# Mutating a minibinder against the antitoxin RelB

The target is the addiction module antitoxin RelB, from Bacteroidota.

Target sequence: MDTTEKRNHARELIGKLDDEFFTAIYTLMESHVRQVEDRVLGYTAGGDPVKVGEFLAQADEQVQRAKAGEGLSVDELRKRSDAWLERTR

Starting binder sequence: MIEEILEEIRETLLEILEIAKKYGDPEVVDIVMKRVEKDPKDNPNAFLEFVFTIMSSMANGENMREIQHIDPELYEKVIKMQKLVDELLEELES

Computed backbone of the complex, before any changes:
């Protein structure tokens, strides 16, 4: 069974665990995810760390804003692309 | 045409991230790669904003000349990404 199949099956198994086993598994999963999400992915231009968890939340927020019609326009995206090209010279 | 460019951008982004594992924490980069893989790509504007966010978080733009010397493959992928982004924008502007 590959990892994808195991992940799909685990989502079903979680619903079948008694409370004692679920709490033990939940604690282990939460501890590991929190440890990883607190790691530094990179830094802002001001030198502040960007944590993995914050990055993922920002990405999800960008998707939600775009679905609500609040995302960047094509003109704004063109300006960002031009700025990016200028910085890589 | 738009869908094809979007998929090529995703593939190029994943190639850049795979190379980036040499310079950072592979587990952290793998989490970002998984988020890229599962992005729906159903809104081109949102996807480009996401690409820019990743590239700015992962890149130190001050060292592009050194990146060309140190890791020519990474440099070429970044140049390819910029061309693909320009192509997508041309399609959206037309």
């Amino acid at each position: 069974m590959d990892t994808t199949e195991k992940r799909n099956h685990a989502r079903e198994l979680i619903g079948k665990l008694d409370d004692e086993f679920f709490t033990a598994i939940y604690t282990l999963m939460e501890s590991h995810v929190r440890q990883v999400e607190d790691r530094v992915l990179g830094y802002t231009a001001g030198g502040d760390p960007v944590k993995v968890g914050e990055f993922l939340a920002q990405a999800d927020e960008q998707v939600q804003r775009a679905k609500a019609g609040e995302g960047l326009s094509v003109d704004e995206l063109r300006k960002r692309s031009d700025a990016w090209l200028e910085r890589t010279r | 045409m738009i869908e094809e460019i979007l998929e090529e951008i995703r593939e190029t982004l994943l190639e850049i991230l795979e190379i980036a594992k040499k310079y950072g924490d592979p587990e952290v980069v793998d989490i970002v790669m998984k988020r890229v893989e599962k992005d729906p790509k159903d809104n081109p504007n949102a996807f480009l904003e996401f690409v820019f966010t990743i590239m700015s978080s992962m890149a130190n733009g001050e060292n592009m000349r050194e990146i060309q010397h140190i890791d020519p493959e990474l440099y070429e992928k970044v140049i390819k990404m910029q061309k693909l982004v320009d192509e997508l924008l041309e399609e959206l502007e037309s």

Every structure and binding effect described here is a computed prediction rather than a measurement.

## E27Y/V28E/I54V/E90Y

What happens to binding if we go with E27Y/V28E/I54V/E90Y? It is predicted to weaken. In the starting binder, E27 forms a salt bridge with target R39, V28 sits against target R39, L41 and V52, I54 meets target F55, and E90 grazes target R78.

The candidate cannot be placed reliably on RelB. Losing a charge pair and putting a carboxylate among hydrophobic residues are both plausible costs, but neither is isolated. The starting design remains the baseline, the parent of each candidate until one outranks it.

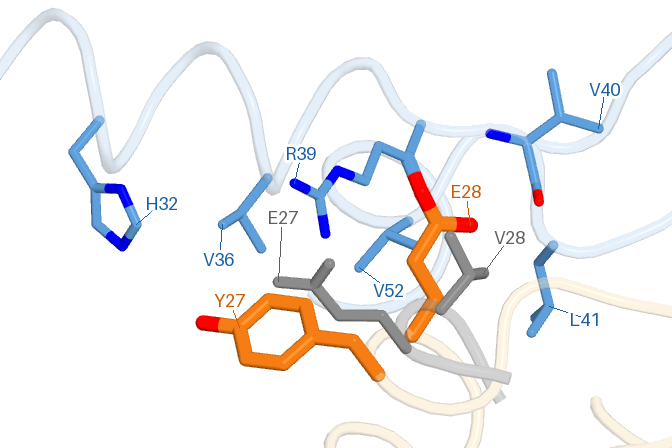
V28E and E27Y, with old side chains in gray, new ones in orange, and target residues including R39, L41 and V52 in blue. Dashes in these pictures mark polar contacts in a single prediction; some don't hold up in repeat predictions, and the text doesn't count them.

## N43D

Would you expect N43D to help this binder engage the target? No, it is predicted to hinder engagement severely. Binder N43 lies in a loop against target A66, and the aspartate version has no dependable bound model. The two side chains are nearly the same shape, which points to the added charge or the lost hydrogen bond donor.

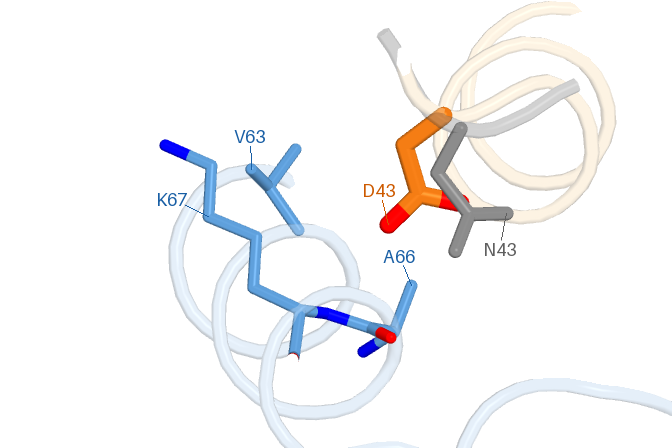
N43D beside target V63, A66 and K67.

## N45V

Is N45V favorable or unfavorable for binding? Neither; it looks neutral in the prediction. N45, in binder helix 3, hydrogen bonds to the backbone of target L72 and rests on target L77. Valine keeps only the L77 contact.

Binder E49 picks up a bond to the L72 backbone while leaving target Q62, and binder A46 reaches target V63. These shifts may offset the loss. The baseline keeps N45.

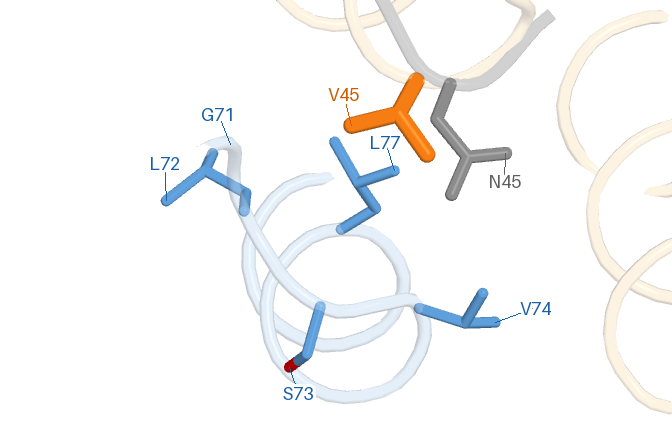
N45V with target L72, V74 and L77.

## I31D

Does I31D strengthen or weaken the complex? It weakens the modelled complex greatly. I31, in binder helix 2, leans on target V52, while the mutant's placement is uncertain. Aspartate is costly to pull out of water, and a neighboring valine probably offers nothing in return.

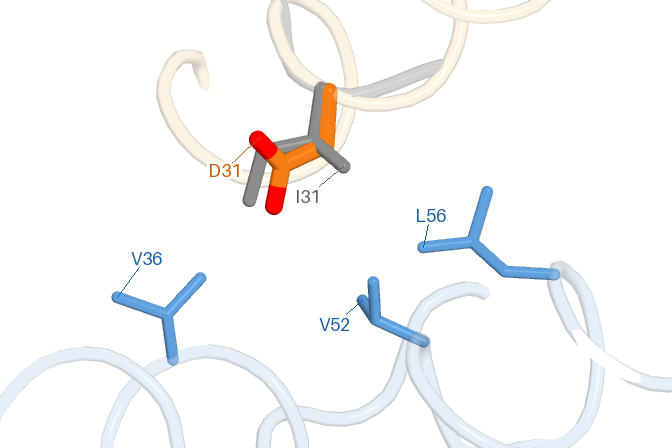
I31D laid onto the earlier design's pose, near target V36, V52 and L56.

## D86F

Compared with the baseline, does the D86F version bind better? No, predicted binding declines. D86, in binder helix 5, makes a salt bridge with target R78. There is no trustworthy picture of where the phenylalanine goes, but it cannot supply that negative charge, which likely explains the drop.

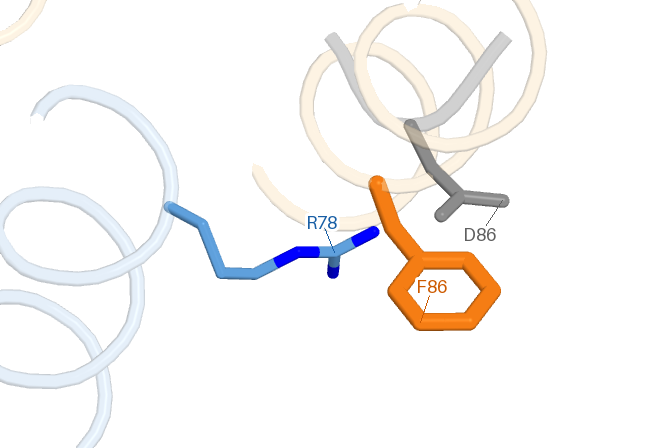
D86F next to target R78.

## Q82R

Is the interaction likely to be reinforced by Q82R? No, the prediction is that it is undermined. Binder Q82 lies against target W84 and L85 and hydrogen bonds to target T88. Arginine's contacts are unresolved, though a longer, charged side chain may fit poorly where glutamine combines packing with a polar bond.

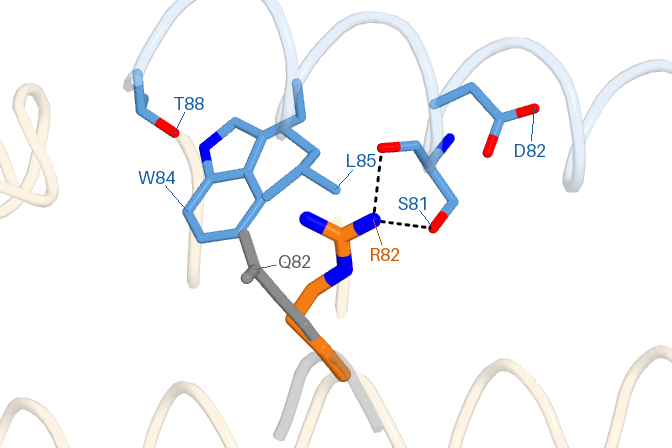
Q82R among target W84, L85 and T88.

## E93D

What does E93D do to binding? Computed binding gets weaker. Near the binder's C terminus, E93 touches target V74 and pairs with target R78. The candidate yields no reliable complex. Since aspartate keeps the charge but is one carbon shorter, reach seems to matter here.

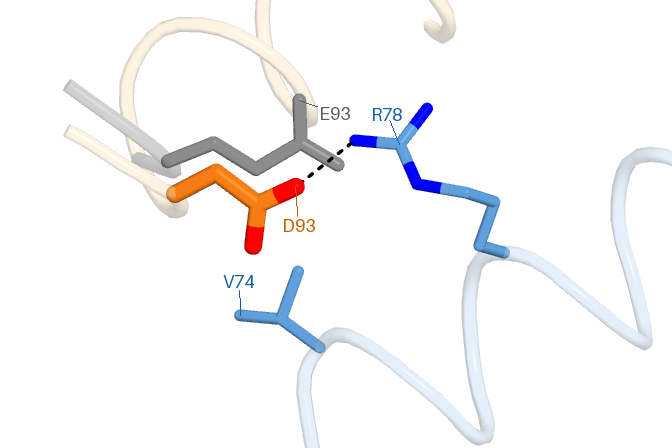
E93D with target V74 and R78.

## D25W/I54F/M55I/D86Q

Should D25W/I54F/M55I/D86Q help the binder engage RelB? No, it is expected to hinder engagement badly. Binder D25 and D86 form salt bridges with target R39 and R78, while binder I54 and M55 meet target F55 and W84, respectively.

The candidate removes both acids and reshapes both hydrophobic side chains. With no credible binding geometry to inspect, the blame cannot be divided among them.

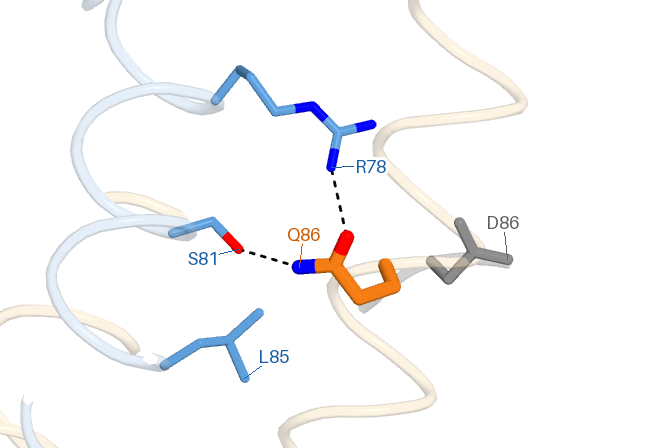
D86Q near target R78, S81 and L85.

## V32A

Is V32A favorable or unfavorable? Unfavorable, by prediction. V32, in binder helix 2, nestles against target L41 and F55. How the mutant docks is unclear, but removing two methyl groups probably leaves this hydrophobic patch less well covered.

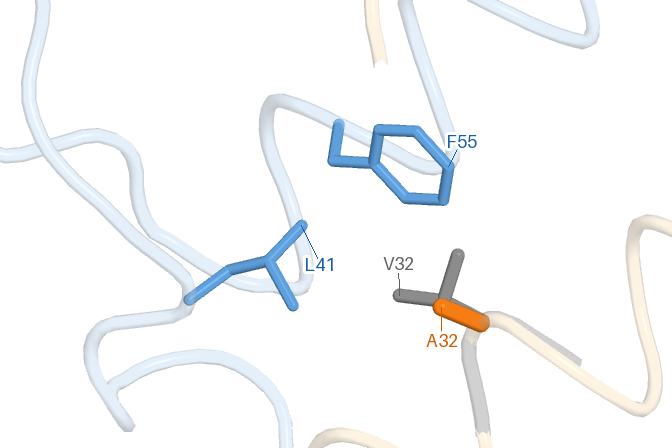
V32A facing target L41 and F55.

## L89Q

Does L89Q make the complex stronger or weaker? Much weaker, according to the prediction. L89, in binder helix 5, lies against target L77 and R78, and the glutamine version finds no convincing placement. A leucine and the hydrocarbon stem of an arginine offer a largely nonpolar surface, which presumably suits an amide poorly.

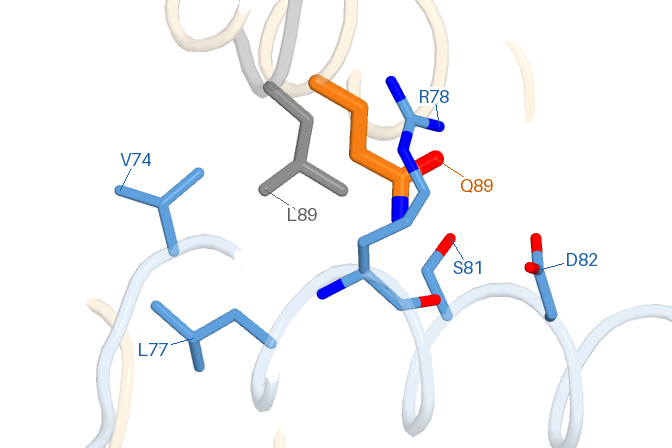
L89Q laid onto the earlier design's pose, with target V74, L77, R78 and S81.

## F52L

Does the F52L version improve on the baseline? Yes, predicted binding improves. F52, in binder helix 3, contacts target L77, R80, S81 and W84, and leucine keeps all but L77.

Nearby, binder A46 gains target V63, binder E49 trades its salt bridge with target R65 for a hydrogen bond to target Q62, and binder T53 loses its own bond to Q62. The smaller side chain may let the helix settle differently, though these mixed changes do not clearly explain the gain. F52L joins the baseline.

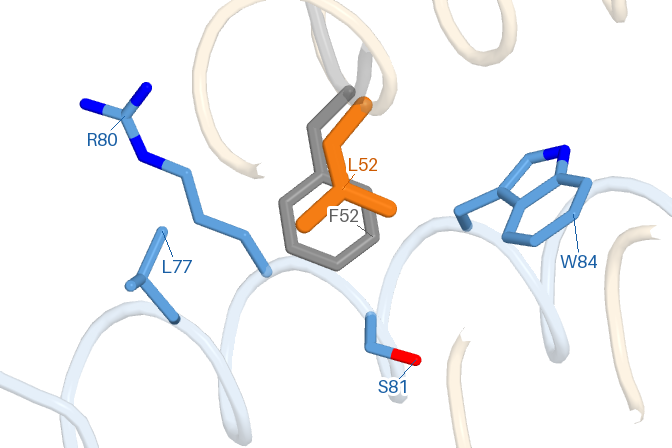
F52L among target L77, R80, S81 and W84.

## T53P

Is T53P likely to reinforce the interaction? No, it undermines the modelled interaction. Binder T53 rests on target F55, which proline only brushes. Binder V28 loses target L41, and binder E49 loses its bonds to target Q62 and R80.

New hydrogen bonds to target H32 and W84 apparently fail to compensate. Proline lacks a backbone NH, so it may distort the middle of helix 3.

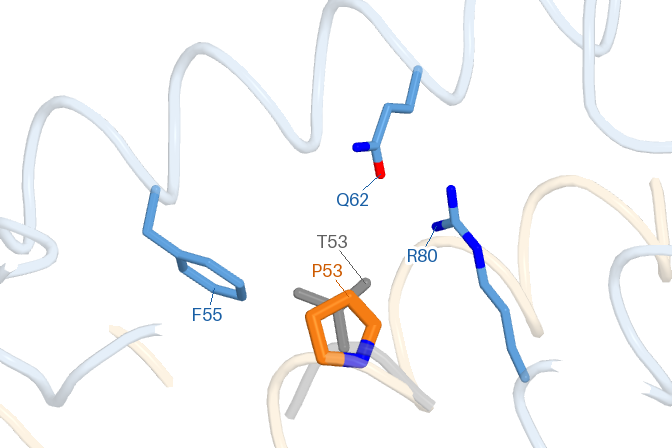
T53P with target F55, Q62 and R80.

## D39F

What happens if we go with D39F? Predicted binding improves. Binder D39, in a loop, hardly reaches target V63, whereas phenylalanine spreads across target Q62, V63 and A66. An aromatic ring plausibly suits this partly hydrophobic helix face better than a carboxylate does.

Other contacts shift too: binder P40 replaces A46 against target V63, and binder E27 gains a hydrogen bond to target H32 while binder E49 loses one to Q62. D39F is carried forward alongside F52L.

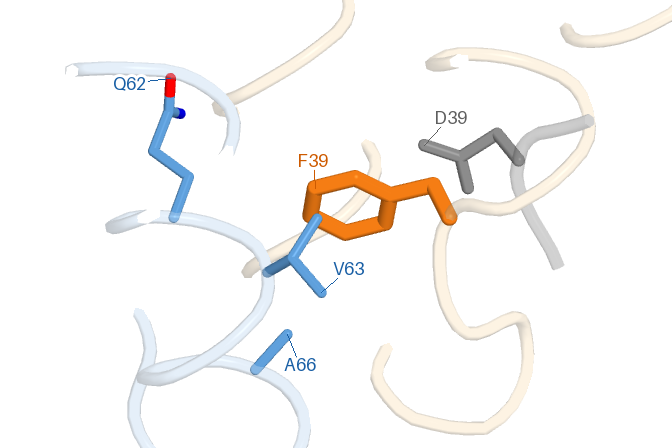
D39F beside target Q62, V63 and A66.

## M55S

Would you expect M55S to help engagement? No, modelled engagement seems unaffected. Methionine and serine both contact target W84 from binder helix 3, suggesting that a long hydrophobic side chain is dispensable at this position. The baseline retains M55.

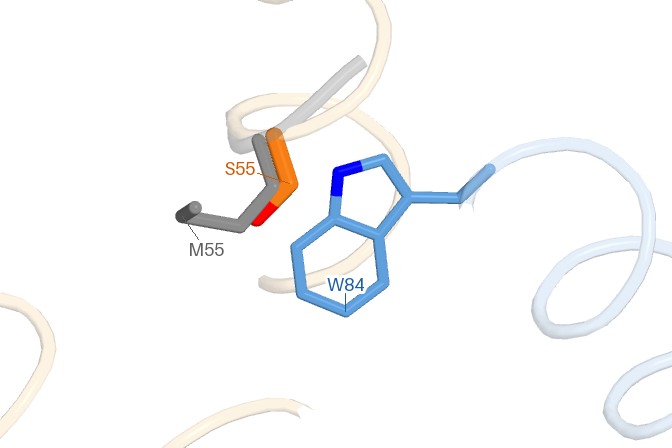
M55S next to target W84.

## I31Y

Is I31Y favorable or unfavorable for binding? The prediction is unfavorable. In the current baseline, binder I31 sits against target L56. Tyrosine keeps that contact and adds target V36, but binder P40 comes away from target V63.

The ring may nudge the binder out of position. Taken with I31D, this suggests that the site prefers a nonpolar side chain of moderate size.

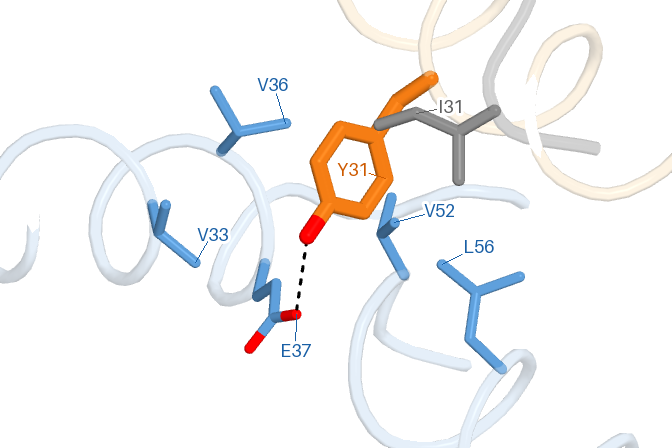
I31Y among target V36, V52 and L56.

## G61D

Does G61D strengthen or weaken the complex? It is predicted to strengthen it. Binder G61, in a loop, only skims target R87, while aspartate lies against target Y43. Binder S57 gains a hydrogen bond to the Y43 backbone, and binder V28 and R35 gain contacts with target L41 and A59.

Some contacts with target A66, R87 and T88 disappear. No salt bridge appears for D61, so the benefit may come from better seating against the target strand carrying L41 and Y43. G61D enters the baseline.

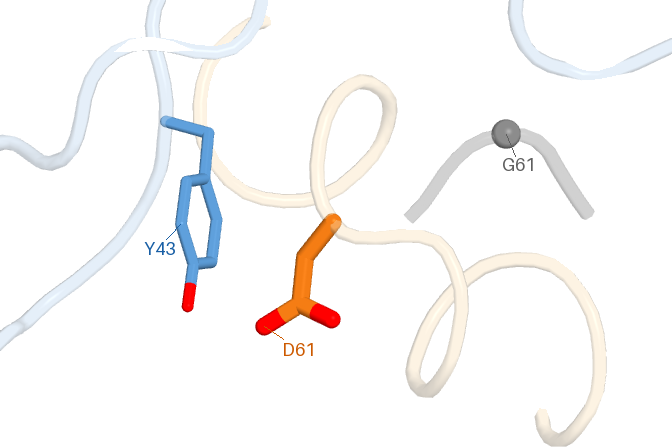
G61D beside target Y43, with the old binder laid onto the new pose.

## S56Y

Compared with the baseline, does the S56Y version bind better? No, computed binding is on a par. Binder S56 makes only glancing contact with target Y43 and W84, while tyrosine reaches target A45, A83, W84 and R87. The contacts do not explain why this broader footprint brings no gain, and S56 stays.

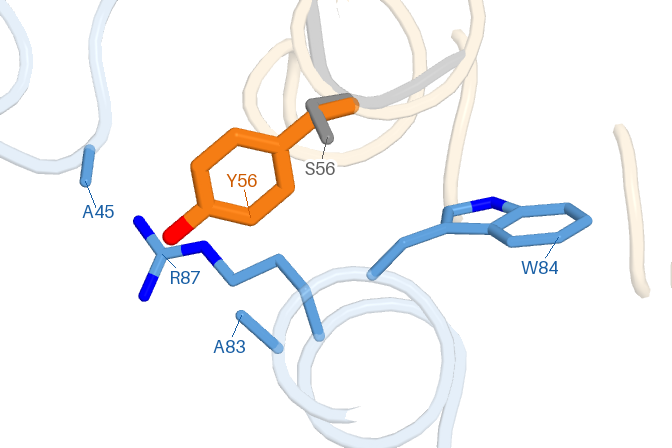
S56Y with target A45, A83, W84 and R87.

## N45D/F50E/D61G/L89E

Is the interaction likely to be reinforced by N45D/F50E/D61G/L89E? No, it is predicted to be severely undermined. In the baseline, binder N45 bonds to the target L72 backbone, F50 covers target F55 and A59, D61 meets target Y43, and L89 lies on target L77 and R78.

No reliable bound arrangement emerges. Putting acids on two hydrophobic patches is a likely cost, consistent with L89Q, and D61G reverses an earlier gain. Their individual shares are unknown, and none is kept.

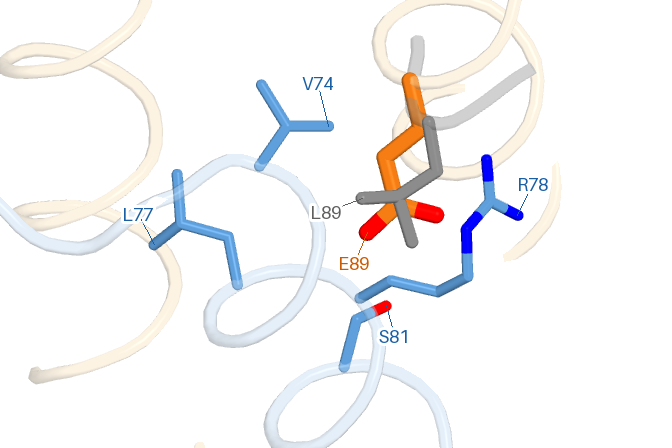
L89E near target V74, L77, R78 and S81.

## R35Q/S57L/Q68M/H69Y

What happens to binding with R35Q/S57L/Q68M/H69Y? It improves in the prediction. At binder position 57, serine's hydrogen bond to the target Y43 backbone gives way to a leucine nestled among target L41, G42, Y43, V50 and F55. Binder M68 also settles against target T88, which glutamine scarcely reaches.

The other two mutations give up contacts. Binder Q35 keeps target F55 and L56 but loses target A59 and the salt bridge to target D60. Binder Y69 drops histidine's bond to the T88 backbone and only grazes target R89. Filling a hydrophobic pocket with L57 is an appealing explanation, but no candidate tests it alone. All four mutations are kept.

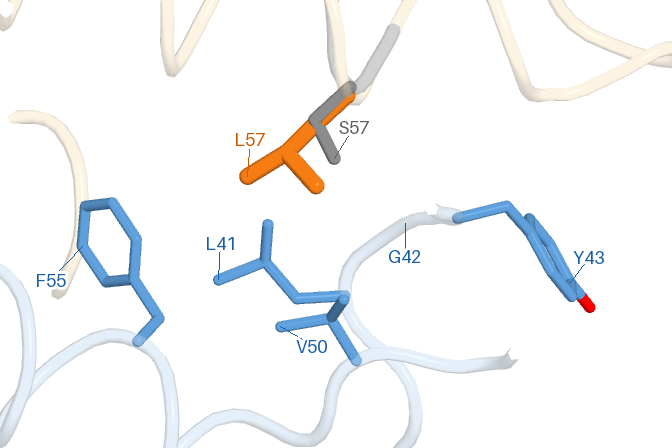
S57L among target L41, G42, Y43, V50 and F55.

## The resulting design

The best design in the series carries R35Q/D39F/F52L/S57L/G61D/Q68M/H69Y. It ranks far above the start in predicted binding, and its interface is modelled with confidence.

Final binder sequence: MIEEILEEIRETLLEILEIAKKYGDPEVVDIVMKQVEKFPKDNPNAFLEFVLTIMSLMANDENMREIMYIDPELYEKVIKMQKLVDELLEELES

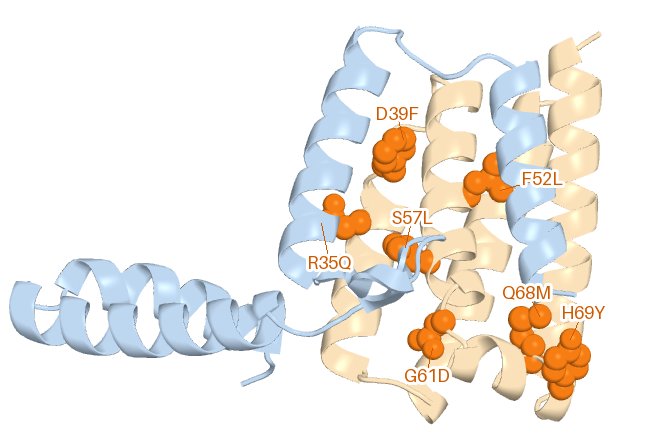
The whole final complex, with the target in pale blue, the binder in pale orange, and side chains that differ from the start as orange spheres.

## What RelB wants from a binder

The predictions favor well-fitted hydrophobic side chains across three target surfaces. Binder V28, I31, V32, F50, I54 and L57 cover the region around target L41, V52, F55 and L56. Binder F39 lays a ring against target Q62, V63 and A66. Binder L48, L52, M81 and L89 follow the target helix from L77 to W84, with leucine preferred over phenylalanine at 52.

Around these surfaces, the favored designs keep acids opposite target arginines: binder D25 and E27 at R39, and binder D86 and the long E93 at R78. They also favor neutral amides at binder positions 43 and 82, and aspartate over glycine at 61, beside target Y43.

The predictions argue against charged or polar replacements at hydrophobic binder positions such as 31 and 89, an acid at 43, shorter side chains at 32 or 93, and proline at 53. Binder positions 45, 55 and 56 tolerate the single mutations tried. Extra contact alone is a poor guide, since tyrosine touches more of the target at both 31 and 56 and improves predicted binding at neither.